Side-chain substitutions in a nanobody against a Chondromyces STAS/SEC14 protein

A helical surface that mixes hydrophobic and polar side chains poses a double problem: a binder must cover the nonpolar groups without leaving buried polar groups short of partners. The site examined here, on a STAS/SEC14 domain-containing protein from Chondromyces, was of this kind, with valine and leucine lying among threonine, serine and charged residues. All structures and effects on binding were computed from a model of the interface, and none was measured.

Target sequence: MIEDSFGKHHLRYTAPALIEFTVRGPISEQDAVGITGFITEHTRTQPDVLVLVDVTEMGSMSPGARKLAAVSAEQVAYRVLAFHGASFQTRLLVTLTIGAMRLLSDSNHEVRFFKSPTEARTWIEARHHALYAAVPTRRSGTF

Starting nanobody: EVQLVESGGGLVQAGGSLRLSCVASGIGANTNFMAWYRQPPGNERDWVATIVRDFPLYADSVKGRFTVSRDNAKNTLYLQMNSLEPEDTATYYCWDIGRGIWGQGTLVTVSS

The two are predicted to dock like this:
């Protein structure tokens, strides 16, 4: 398990492909660059990346931060994005950002909103285990 | 494997200019998602500038003085640094955001 912080925001990586992201306040362009780097560094080789996002204290995102988040979907094979703590306004912001990610990446990643942090964590941990427990330590197949 | 090599650092007087280069080499190398960071002596690395395809982003401390650009045909990222101040003294690193790869760095010393 690897952790880091960018501004007031916290990230945790659990191998092979789970990212936990706690948002605290506004997301600046500098924050977004660091966050994107953390995610890509640990997950760039994984076919199914899962992200659990606590948006309880989420503030605004700068235009550059929103664009970087959207373009990151070209670099990371997002499979699941699970959110908890969303207000109505935060849910709208997240939904718009996810729409941009889908458009840019041509991806079909699953998006879920949960009211309970415990339910969100239990669900995504089970999904992470299910996606990776049946696969050998290397992803074999078509070379 | 993609490798990044910075160059163009050196000693310059305050008010001067330098242009840094970062050459990306290896299979699949490109400059589509790149950043410049700097590490002042005895300090942590600080973000300087990022280029996402053709969209540049800058730290407030360098806006109006530094320009990031790229030449994709040469797989080269550039940082044009104008109006240099002693506070700009640092080792400058390029970073491939999409691959998580850092260069070795190039030292810039700005004398007063």

Residues were numbered sequentially along each chain, not by an antibody scheme. Initially, the nanobody's CDR1 and CDR2 loops mainly faced the target helix bearing K67, V71 and E74, while its framework and CDR3 met the stretch from E29 to R44. Each mutant was compared with its parent, the best design up to that point.

1. R99W replaced a CDR3 arginine that lay against target R44, placing two positive charges close together. Computed binding went down, and R99 was retained. The tryptophan also rested on R44, so the contacts did not explain why removing an apparent repulsion was unhelpful.

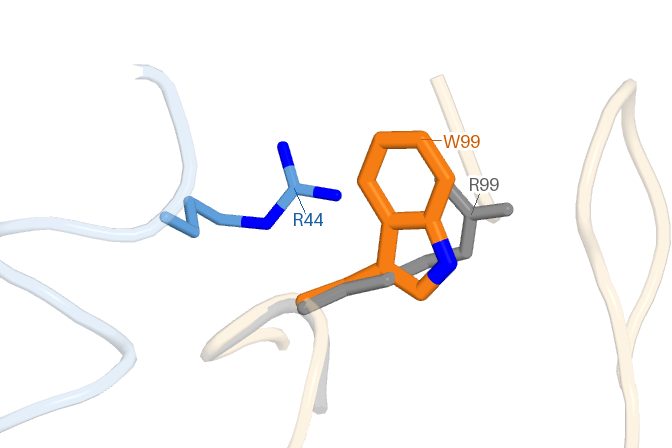
R99W beside target R44, with the old side chain in gray, the new one in orange and the target in blue. Here and below, any dashes link polar atoms that lie close in one sampled model; the discussion ignores those that don't recur across predictions.

2. In CDR1, F33L exchanged a phenylalanine that touched target V71 and Q75 for a smaller, branched side chain. Computed binding rose, and this mutant became the parent. L33 contacted target L68 and S72 instead, suggesting that leucine fitted this part of the helix better than a flat ring.

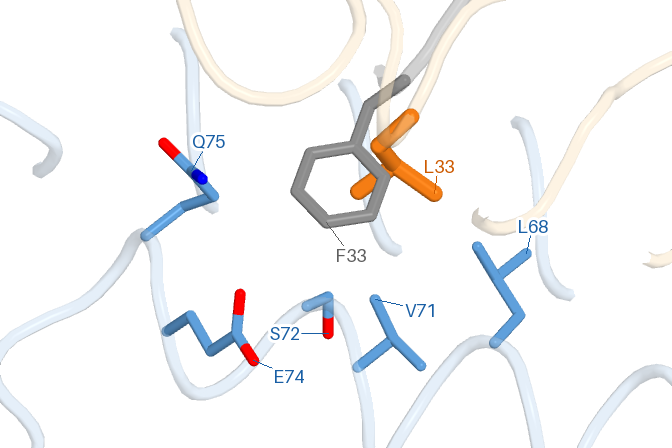
F33L with target L68, V71, S72 and Q75.

3. F55P removed the CDR2 ring that leaned on target K67. Computed binding fell sharply, and the substitution was discarded. P55 and its neighbor D54 formed backbone hydrogen bonds with K67, but binder V52 lost target L68 and binder L57 lost target E29. Proline restricts the backbone and probably reshaped the loop at the expense of its packing.

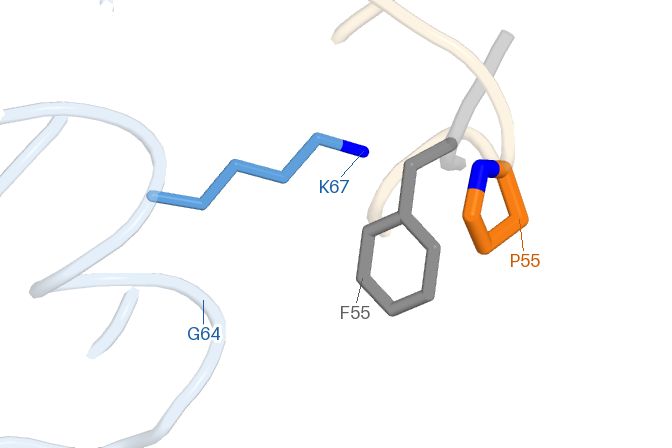
F55P near target G64 and K67.

4. F55Y/G100L added a hydroxyl to the ring on target K67 and replaced a CDR3 glycine that had no steady contact. A large drop in computed binding left the parent in place. Y55 touched target G64 and K67, and L100 reached target T40, E41 and R44, while binder I97 lost its packing against T36 and its backbone hydrogen bond to T40. The leucine may have unsettled CDR3, although this mutant could not separate the two effects.

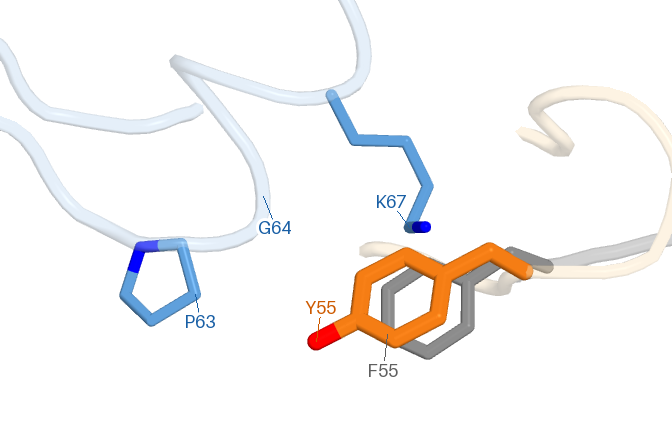
F55Y with target P63, G64 and K67.

5. L57V shortened a CDR2 side chain that contacted target E29 and G64. Computed binding went down steeply, so leucine stayed. The complex could not be modelled reliably, leaving the new contacts unknown; valine may have lacked the reach to span the two helices.

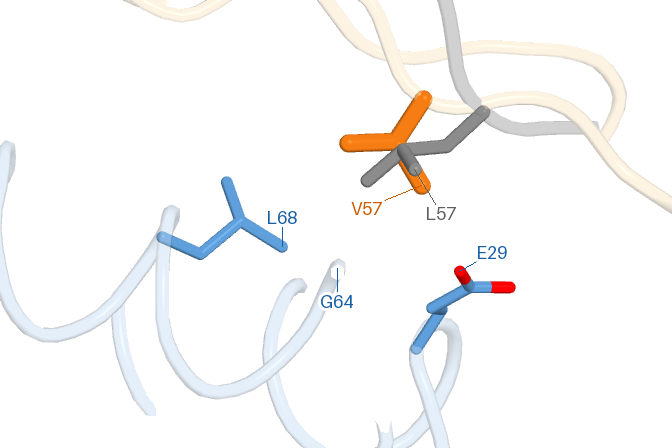
L57V with target E29, G64 and L68.

6. F55Y/I97Q again altered the ring on target K67, this time along with the CDR3 isoleucine that touched target T36 and made a backbone hydrogen bond to T40. Computed binding went up, and both substitutions were carried forward. Y55 met target G64 and K67, and Q97 hydrogen-bonded to target T36 and S72, although binder Y37 and T50 lost contact with V33. An amide plausibly suited these two hydroxyl groups, but the gain could be assigned only to the pair of substitutions.

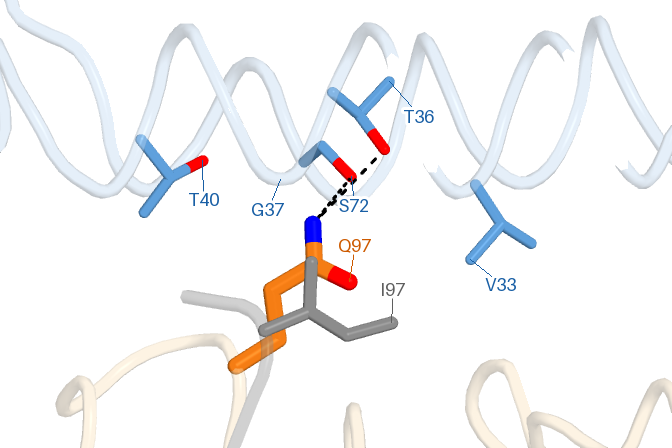
I97Q among target V33, T36, G37, T40 and S72.

7. L57F enlarged the leucine that now lay against target E29, G64 and L68. The mutant lowered computed binding and was set aside. The nanobody shifted, bringing F57 onto target K67, L68 and V71. Binder L33 traded S72 for T40 and Q75, and binder V52 lost K67 and L68. The ring apparently could not be accommodated without moving its neighbors.

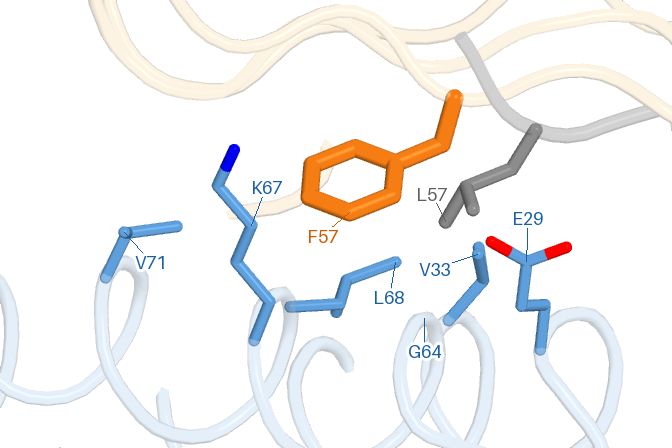
L57F with target E29, G64, K67, L68 and V71.

8. L33Y placed a phenol ring where the CDR1 leucine touched target S72. Computed binding dropped greatly, and L33 was kept. No dependable binding arrangement emerged, so crowding against the helix was only a possible explanation.

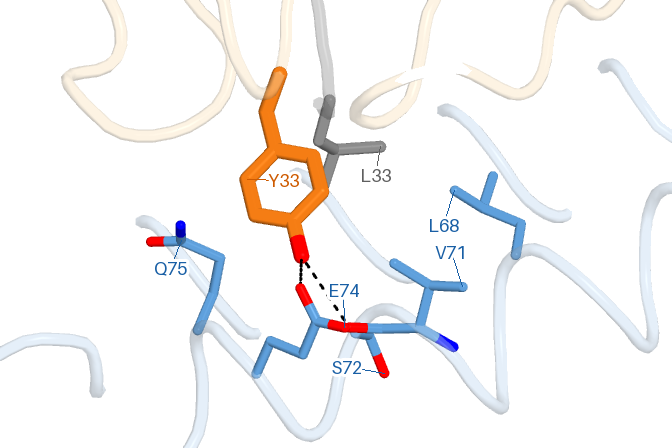
L33Y beside target V71, S72, E74 and Q75.

9. R99Y changed an arginine that by now only grazed target R44. Computed binding held about level, and the parent was retained. Tyrosine made equally scant contact, while binder L33 gained target V71 and binder Q97 lost a hydrogen bond to T36. Position 99 appeared peripheral in this parent.

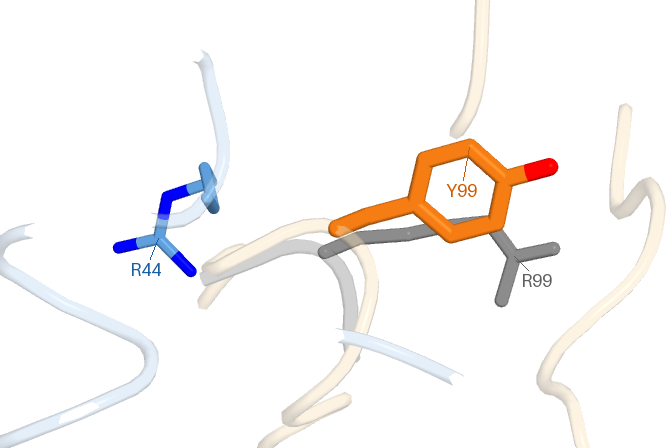
R99Y next to target R44.

10. V52A trimmed a CDR2 valine that sat against target K67, L68 and V71. Computed binding increased, making this mutant the new parent. A52 still touched L68 and V71, although binder R53 lost V71 and binder Q97 lost its hydrogen bond to S72. These losses did not explain the gain, but a lone methyl group may have let the loop settle with less strain.

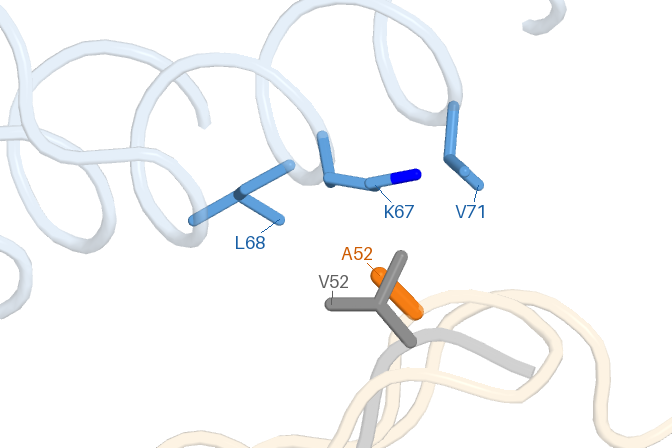
V52A facing target K67, L68 and V71.

11. L33H/G98Y replaced both the leucine on target V71 and S72 and a CDR3 glycine that brushed target R44 and Q75. The result was a steep fall in computed binding, and neither substitution was adopted. The nanobody could not be placed with confidence. A polar ring at 33 or added bulk at 98 could have been responsible.

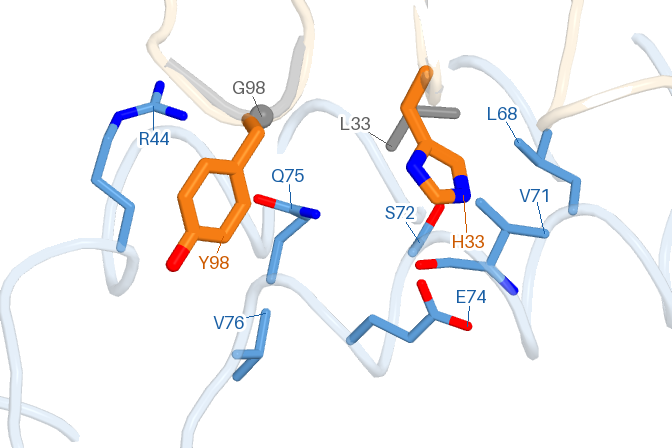
L33H/G98Y laid onto the parent's pose, with target R44, V71, S72 and Q75.

12. R53L/G98E removed the CDR2 arginine that formed a salt bridge with target E74 and added an acid where glycine skimmed target R44 and Q75. Computed binding declined, and the parent stood. L53 touched target V71, while E98 lay against Q75 and made a backbone hydrogen bond to R44. Losing the salt bridge was a plausible cost, though it was not tested alone.

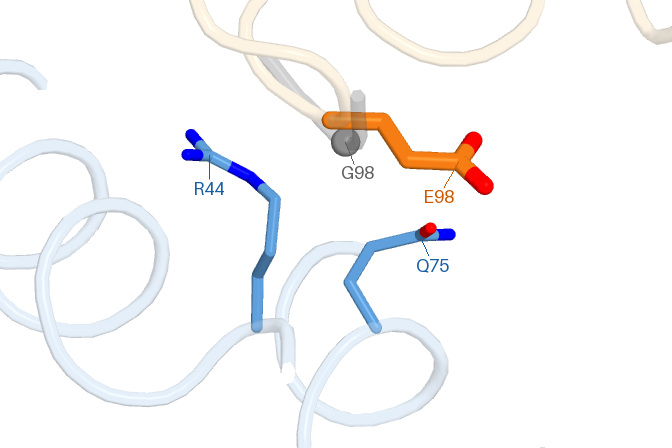
G98E with target R44 and Q75.

13. G100Q gave a side chain to a glycine in marginal contact with target R44. Computed binding was essentially unchanged, so glycine remained. Q100 rested on target E41 and R44 and binder R53 regained V71, but binder Q97 lost its hydrogen bond to the T36 backbone. These changes may have offset one another.

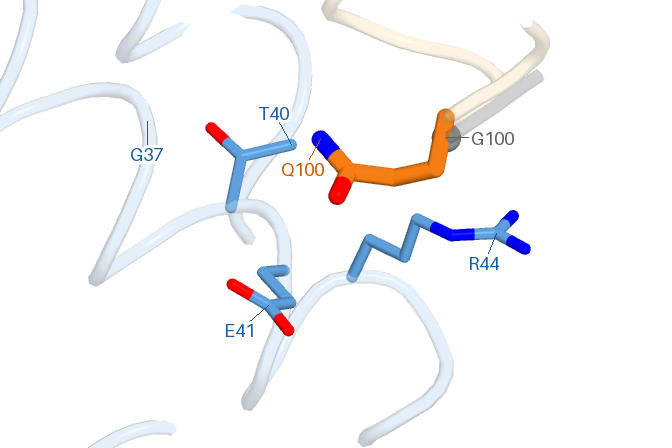
G100Q near target G37, T40, E41 and R44.

14. Q97L replaced a glutamine that hydrogen-bonded to the side chain and backbone of target T36, touched G37 and made a backbone hydrogen bond to R44. Computed binding went down, and Q97 was preserved. Like the original isoleucine, L97 packed against T36 and made a backbone hydrogen bond to target T40. Framework contacts with target E29 and V33 returned, while binder L57 lost L68. This single substitution supported the inference that the amide's hydrogen bonds mattered.

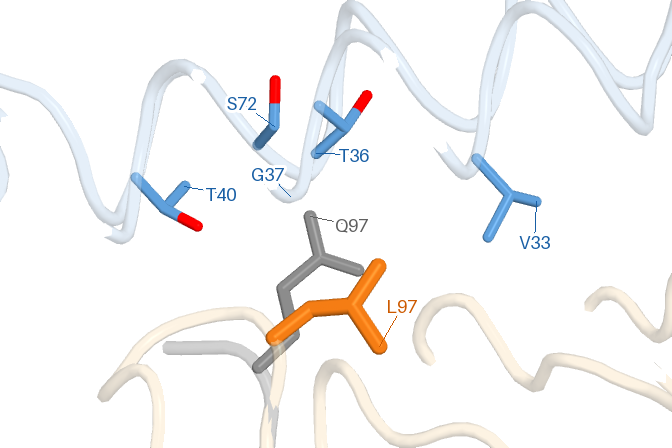
Q97L among target V33, T36, G37, T40 and S72.

15. L33Y recurred in the parent carrying A52, where the leucine contacted target V71 and S72. Computed binding decreased, and the mutant was not kept. Y33 lay against target V71, E74 and Q75, hydrogen-bonding to E74 and the V71 backbone. However, binder A52 lost L68 and V71, and binder Q97 lost its bond to the T36 backbone. The larger ring probably gained its contacts by displacing others.

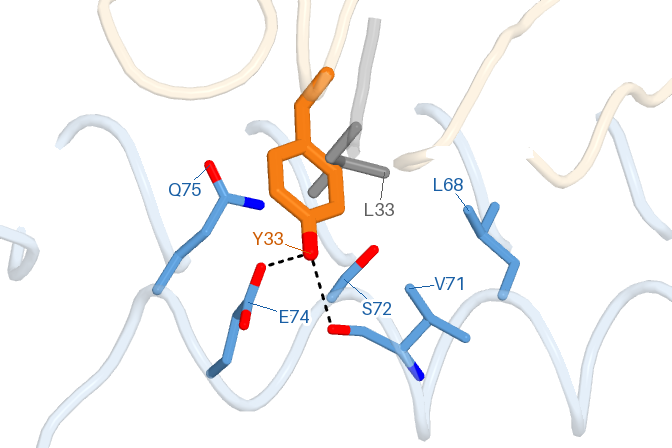
L33Y with target L68, V71, S72, E74 and Q75.

16. L33D put a carboxylate in place of the same leucine on target V71 and S72. Computed binding fell far below that of the parent, which was retained. No trustworthy structure of the complex was obtained, but burying a charge beside a valine would be expected to carry a heavy desolvation cost.

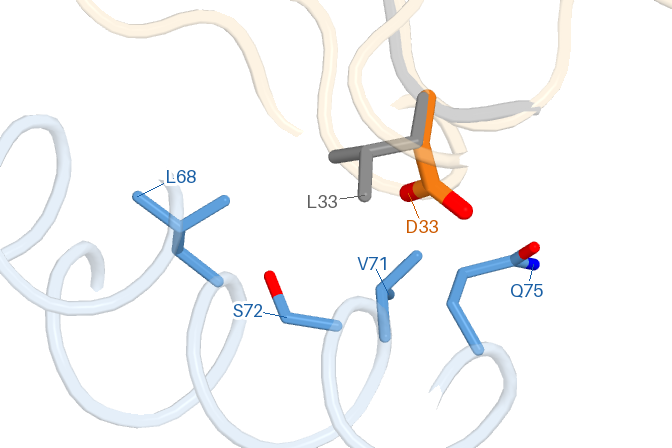
L33D laid onto the parent's pose, with target L68, V71, S72 and Q75.

The best design overall was mutant 10, which carried F33L/V52A/F55Y/I97Q. Its computed binding was far above that of the starting nanobody, and its interface was predicted with confidence.

Final nanobody: EVQLVESGGGLVQAGGSLRLSCVASGIGANTNLMAWYRQPPGNERDWVATIARDYPLYADSVKGRFTVSRDNAKNTLYLQMNSLEPEDTATYYCWDQGRGIWGQGTLVTVSS

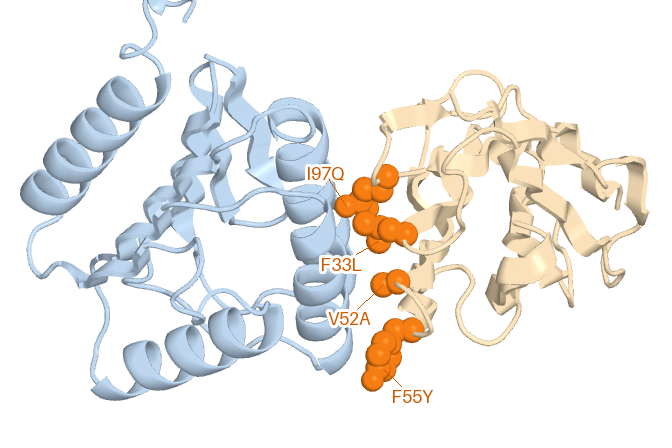
The final complex, with the target in pale blue, the nanobody in pale orange and the side chains that differ from the start as orange spheres.

Against this target, the predictions favored compact nonpolar side chains along the helix from G64 to S72: binder L33 on V71 and S72, binder A52 on L68 and V71, and binder L57 reaching from G64 and L68 to E29. Target T36 was better served by a hydrogen-bonding glutamine at binder position 97 than by leucine. Binder W47 on Q30 and V33, the aromatic Y55 on K67 and the R53 salt bridge to E74 completed the interface, although their individual contributions were not isolated. The predictions disfavored rings or an acid at binder position 33, proline at 55, and either valine or phenylalanine at 57, and no mutant altered at positions 98 to 100, near target R44, raised computed binding.